The starting design is a 71-residue minibinder that lays two helices against its target, a predicted nucleotidyltransferase from Fretibacterium.

Target: MLPSITLESEQGQLTKEHIAALIQPVAKKYGIKAVWIFGSRARGDHRPDSDVDLLIRLDGETVNGFAIGGIYNDLNKAIPNIDVDMIEESALEDRLKNLSRSHVNFKKNVLRERVLLYAEN

Starting design: ELSEEEERELDARYWRAFVLAYRRRLERQVGDGEEGRRRVEREFRAFLRANRKLMRLFMPGLLAKIEAEEQ

Predicted starting complex, target first:
Amino acid sequence: MLPSITLESEQGQLTKEHIAALIQPVAKKYGIKAVWIFGSRARGDHRPDSDVDLLIRLDGETVNGFAIGGIYNDLNKAIPNIDVDMIEESALEDRLKNLSRSHVNFKKNVLRERVLLYAEN
Amino acid sequence: ELSEEEERELDARYWRAFVLAYRRRLERQVGDGEEGRRRVEREFRAFLRANRKLMRLFMPGLLAKIEAEEQ
């Protein structure tokens, strides 16, 4: 049983492995296909209060339905006292011919930084 | 080659369209009643909060408006 995470003692020691364990029940509940972490916590240069940045793979039925709010709320409950940002993979798709340099760089950085936390078999 | 201002405008158009397309997909699933509108609004706000990183980078004005309305 995982202990309750307090803001001061756990935020600075929250590892990718701990985050993976905390989000696993949520991933199973919603049939999430995969979860990666990216951003400062994936790079290792985060502050104790840095957001947890998650990239999520969902099936098409889930991504087009009313599950996003539930997933987001449950992930934030699973990691208390730290904000979770989640991006579903379709947000990274090239929907326009001419993307800004900032958009291209963001996508490249997410894909380069990401570390797998969970995969459905 | 785009200027920085042109790139910001392209980003704003792209992400506004992305966000609005999601909202319209939800709206198509619930019909026109008040209960449907409340369900869509609740889910749409959760979607925006989930995507705060993208909003800060590309649509900070919209994020600020949504956060102010939630106080």

The binder's first helix runs from target Arg101 past Ala91 to Phe66. Its second returns by target Ile68 and Tyr72 to Asp53 and Phe106. All structures and binding effects here come from computation, not experiment. Each step makes replacements in the binder and is compared with the incumbent, the best design so far.

What happens with R25F and A50Y, one in each helix?

Result: The design ranks lower. Binder Arg25 hydrogen-bonds to target Asn64, and Ala50 sits against target Tyr72 and Met86. Phenylalanine cannot make that side-chain bond, and tyrosine may crowd the site, but the variant cannot be placed reliably.

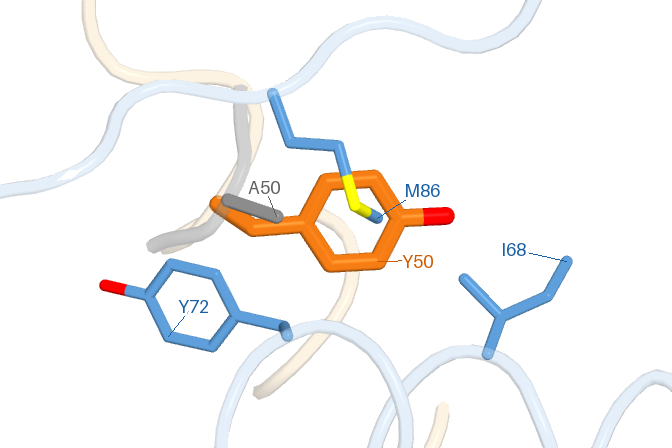
A50Y beside target Ile68, Tyr72 and Met86, with the old side chain gray, the new orange and target residues blue. In every panel, a dashed line is a polar contact in that particular model; some don't hold up in repeat predictions, and the text doesn't count them.

How do D11R and Y22M fare in the first helix?

Result: A weaker binder is expected. Binder Asp11 hydrogen-bonds to target Ser100, and Tyr22 meets target Ile68. Reversing a charge near target Arg101 may hurt, though the new pose is uncertain.

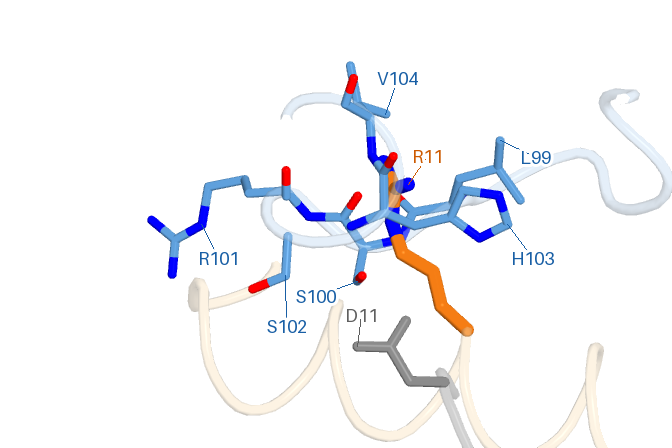
D11R, overlaid on the earlier pose, near target Ser100 and Arg101.

What about F18L, E43A, F47W and R49L together?

Result: This design ranks far higher and becomes the incumbent, carrying all four forward. Binder Leu18 keeps target Ala91 and adds Arg95. Binder Ala43 stays against target Phe66 but drops glutamate's backbone bonds to Ile68 and Gly69. Binder Trp47 still covers target Ile68, while Leu49 only grazes target Tyr72. Removing a charge and enlarging a ring may suit the hydrophobic patch, but no replacement is tested alone.

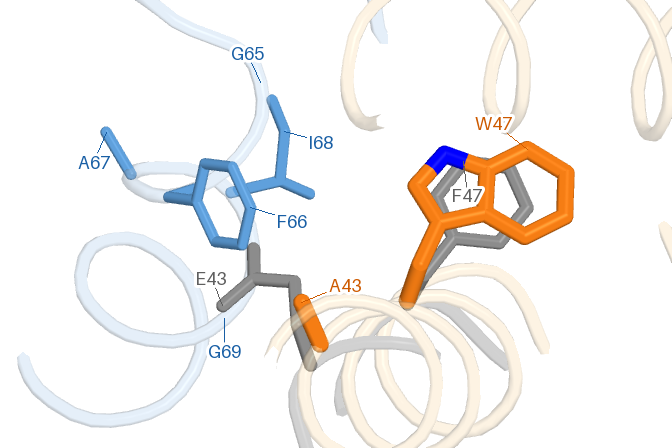
E43A and F47W beside target Phe66, Ile68 and Gly69.

Where do L49I and R52S, in the second helix, lead?

Result: The variant ranks far lower. Both old side chains brush target Tyr72, and neither new one holds a steady contact. Such light contacts hardly explain the drop, though packing against target Leu96, Phe66 and Asp53 also lessens.

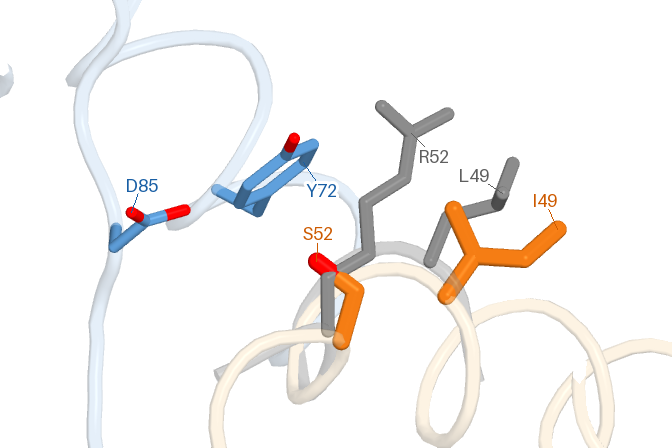
R52S and L49I near target Tyr72 and Asp85.

What do L54E and F58T do further along that helix?

Result: Expect a much weaker binder. Binder Leu54 and Phe58 rest on target Ile87 and His103, respectively. In a shifted pose, binder Glu54 bonds to target Lys97 and His103, and Thr58 meets target Ser102. New polar bonds apparently cannot repay the lost hydrophobic packing.

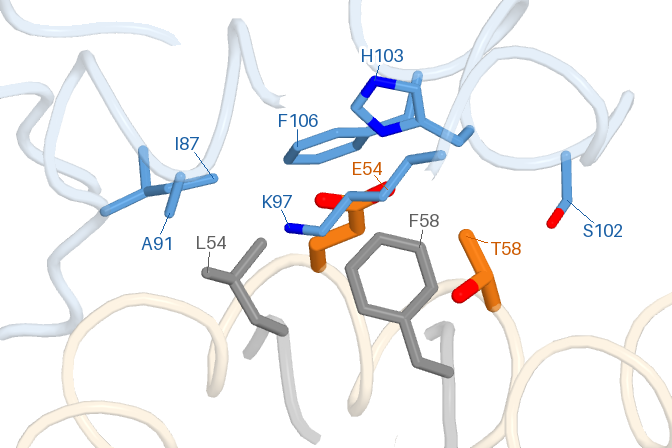
L54E and F58T among target Ile87, Lys97, Ser102 and His103.

How does the binder take R25E, Q29E, R52H and K53G?

Result: It ranks far lower, with no dependable pose. The incumbent's Arg25 and Lys53 form salt bridges with target Glu88 and Asp53, and its Gln29 bonds to target Gly65's backbone. Losing both bridges while adding negative charge plausibly matters more than altering binder Arg52's faint contact.

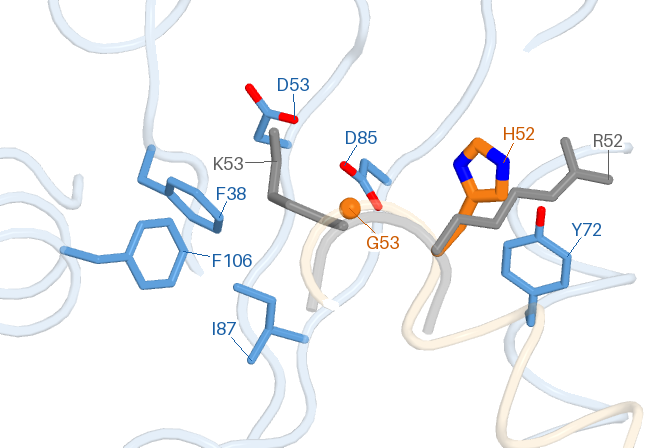
K53G and R52H near target Asp53, Tyr72 and Asp85.

What follows from E7L and Y14L in the first helix?

Result: Binding is predicted to be much weaker, and the placement is unclear. Binder Glu7 pairs with target Arg101, while Tyr14 bonds to the target backbone and lies against target Arg95, Leu96 and His103. Leucines supply neither the polar groups nor the ring, a possible cause.

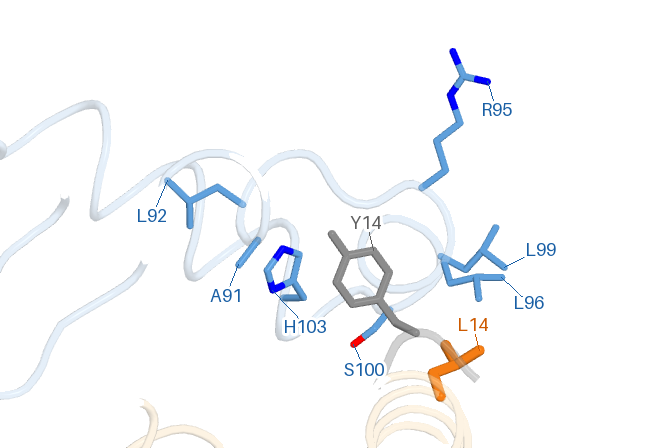
Y14L among target Arg95, Leu96 and His103.

What if the replacements are E7N and F58Y?

Result: The design is expected to be a stronger binder, and both join the incumbent. Binder Asn7 gives up the salt bridge to target Arg101, keeps the bond to its backbone and adds one to Ser102. Binder Glu4 takes over the bridge. Binder Tyr58 retains ring contact with target His103 and adds a hydrogen bond. Either replacement could supply the gain.

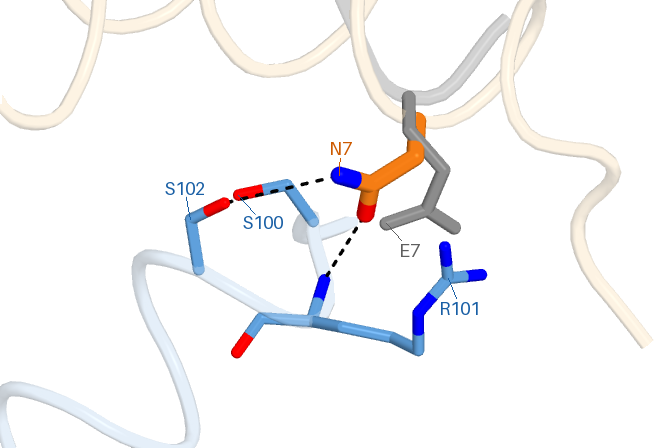
E7N beside target Ser100, Arg101 and Ser102.

How do the neighbouring L57R and Y58F compare?

Result: They rank far lower, leaving the pose unresolved. Binder Leu57 lies against target Ser102 and Phe106, where a charge may fit poorly, and phenylalanine lacks the hydroxyl for bonding to target His103.

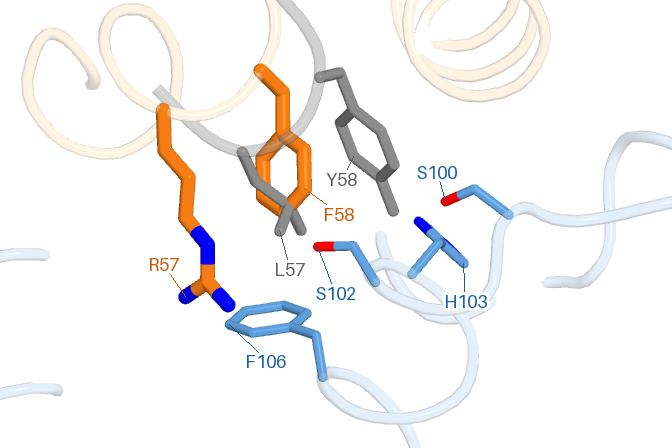
L57R and Y58F near target Ser102, His103 and Phe106.

What comes of L49E, L54I, L57M and Y58I, all in the second helix?

Result: A much weaker binder is predicted. Binder Glu49 scarcely reaches target Tyr72, which leucine contacts in the incumbent. The other three all touch target Phe106, but the hydrogen bond to target His103 goes, as do those from binder Asn7 and Asp11 to target Ser102. Shape may count alongside hydrophobicity here.

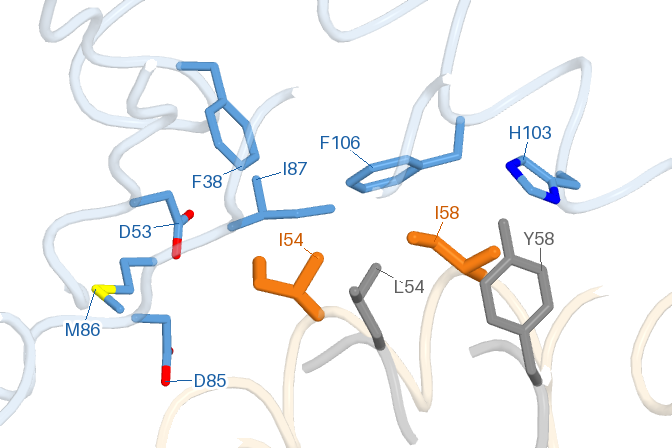
L54I and Y58I among target Ile87, His103 and Phe106.

And A46L with L57R, in the same helix?

Result: The pair ranks far lower. Binder Leu46 meets target Gly69 more fully than alanine does, while Arg57 keeps target Phe106 but loses Ser102. Binder Asn7 also loses its bond to that serine. Arginine may be the liability, though the added bulk cannot be cleared.

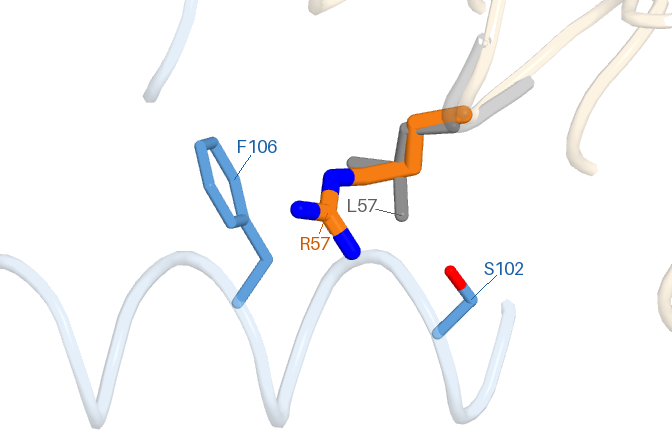
L57R beside target Ser102 and Phe106.

What happens when Y14F and Y22H change two rings in the first helix?

Result: The design ranks higher, and the incumbent takes both. Binder Phe14 stays against target Arg95, Leu96 and His103, and His22 against target Gly65, although both positions lose their bonds to the target backbone. Binder Arg25 and Gln29 gain contacts with target Val63. Perhaps the hydroxyl bonds do not repay the cost of shedding water.

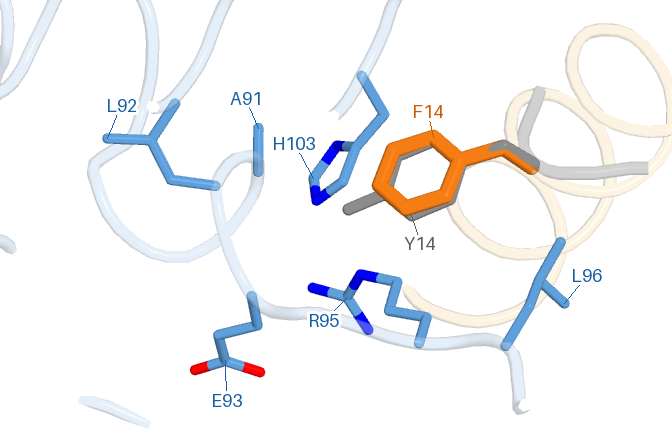
Y14F among target Ala91, Arg95, Leu96 and His103.

Where do Q29E and L57R, one per helix, leave things?

Result: Predicted binding is much weaker. Binder Glu29 stays by target Phe66 but loses glutamine's backbone bonds to Val63 and Gly65, plausibly because a carboxylate cannot donate hydrogen bonds. Binder Arg57 holds no lasting contact where leucine meets target Phe106.

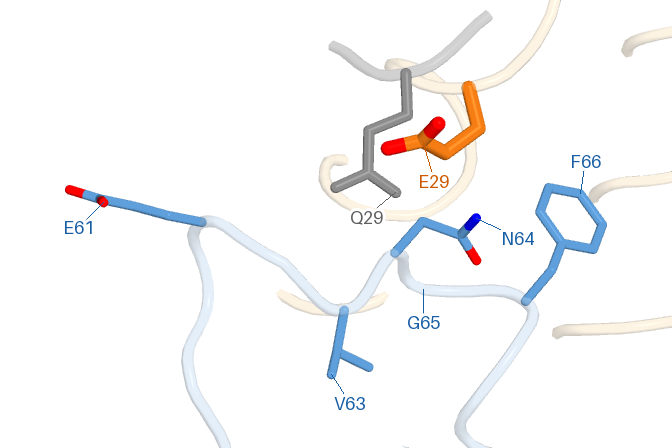
Q29E beside target Val63, Gly65 and Phe66.

What about Q29M, V40T, L49F and L54E?

Result: This set ranks far lower and cannot be placed with confidence. Binder Val40 and Leu49 only skim the target, so likelier causes are losing binder Gln29's hydrogen bonds and putting a charge where binder Leu54 meets target Ile87 and Phe106.

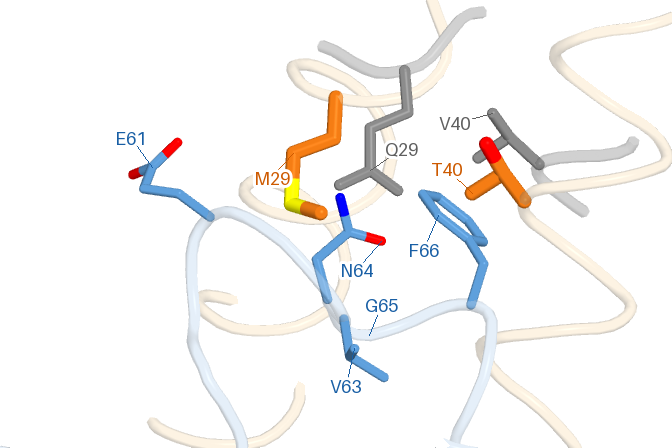
Q29M and V40T near target Val63, Gly65 and Phe66.

How does the first helix respond to D11I and R25W?

Result: The variant is expected to be a much weaker binder, of uncertain pose. Binder Asp11 bonds to target Ser100 and Ser102, and Arg25 pairs with target Glu88. The hydrophobic substitutes presumably forfeit these interactions.

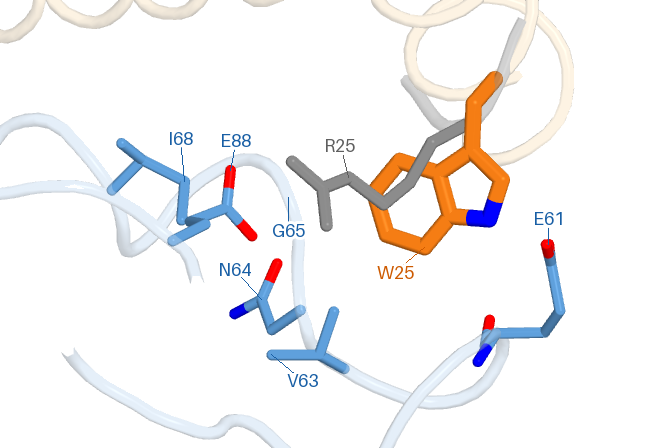
R25W, overlaid on the earlier pose, near target Val63 and Glu88.

What do L18R and K53E bring to the two helices?

Result: The design ranks far lower, without a trustworthy pose. Binder Leu18 touches target Arg95, and Lys53 pairs with target Asp53 beside Asp85. Each replacement would put like charges together, suggesting repulsion.

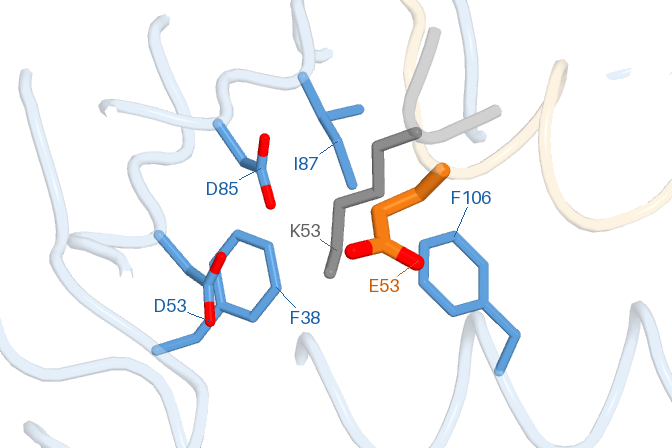
K53E among target Phe38, Asp53 and Asp85.

How do E4L, R25W, R28E and N51R fare?

Result: Much weaker binding is expected, and the new contacts are unsettled. Binder Glu4, Arg25 and Arg28 form salt bridges with target Arg101, Glu88 and Glu61, respectively, while binder Asn51 just grazes target Met86. Losing the charge pairs is a likely cause.

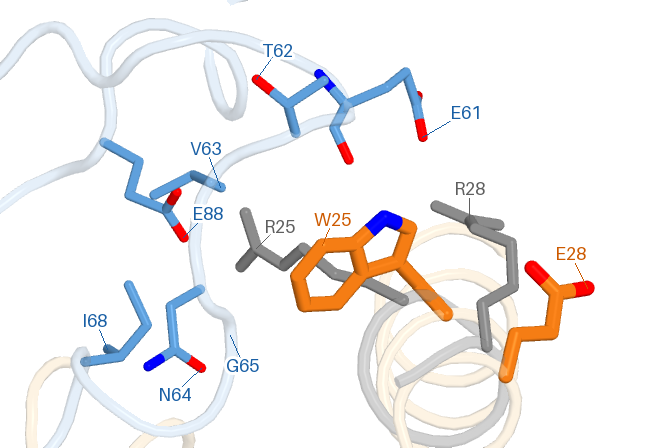
R25W and R28E, overlaid on the earlier pose, near target Glu61 and Glu88.

The best design overall carries E7N, Y14F, F18L, Y22H, E43A, F47W, R49L and F58Y. It ranks far higher than the start, and its interface is confidently predicted.

Final design: ELSEEENRELDARFWRALVLAHRRRLERQVGDGEEGRRRVERAFRAWLLANRKLMRLYMPGLLAKIEAEEQ

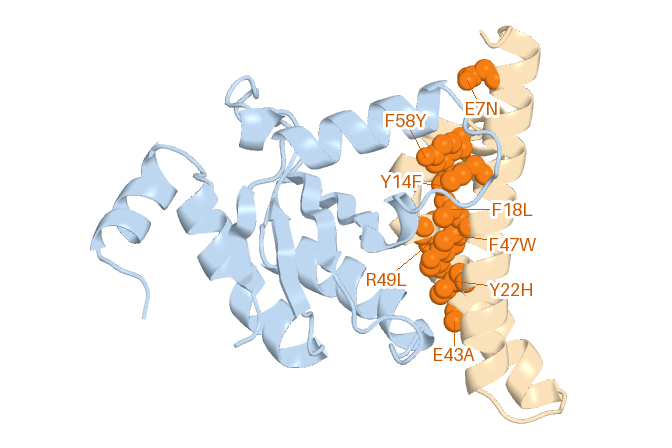
The final complex, with the target pale blue, the binder pale orange and changed side chains as orange spheres.

So what does this target want from a binder? Since replacements always come in groups, each preference is an inference. The predictions favor hydrophobic contact in three places: binder Phe14 and Leu18 around target Arg95; binder Leu26, Ala43 and Trp47 over target Phe66 and Ile68; and binder Leu54 and Leu57 against target Phe106.

Around these, they favor hydrogen bonds from binder Asn7 and Asp11 to the target's Ser100–Ser102 stretch, from binder Gln29 to the target backbone, and from binder Tyr58 to target His103. They also favor complementary charges on the binder, negative at 4 and positive at 25, 28 and 53. They disfavor designs that reverse those positive charges, trade Asp11 or Gln29 for other chemistry, or put glutamate at 54 or arginine at 57.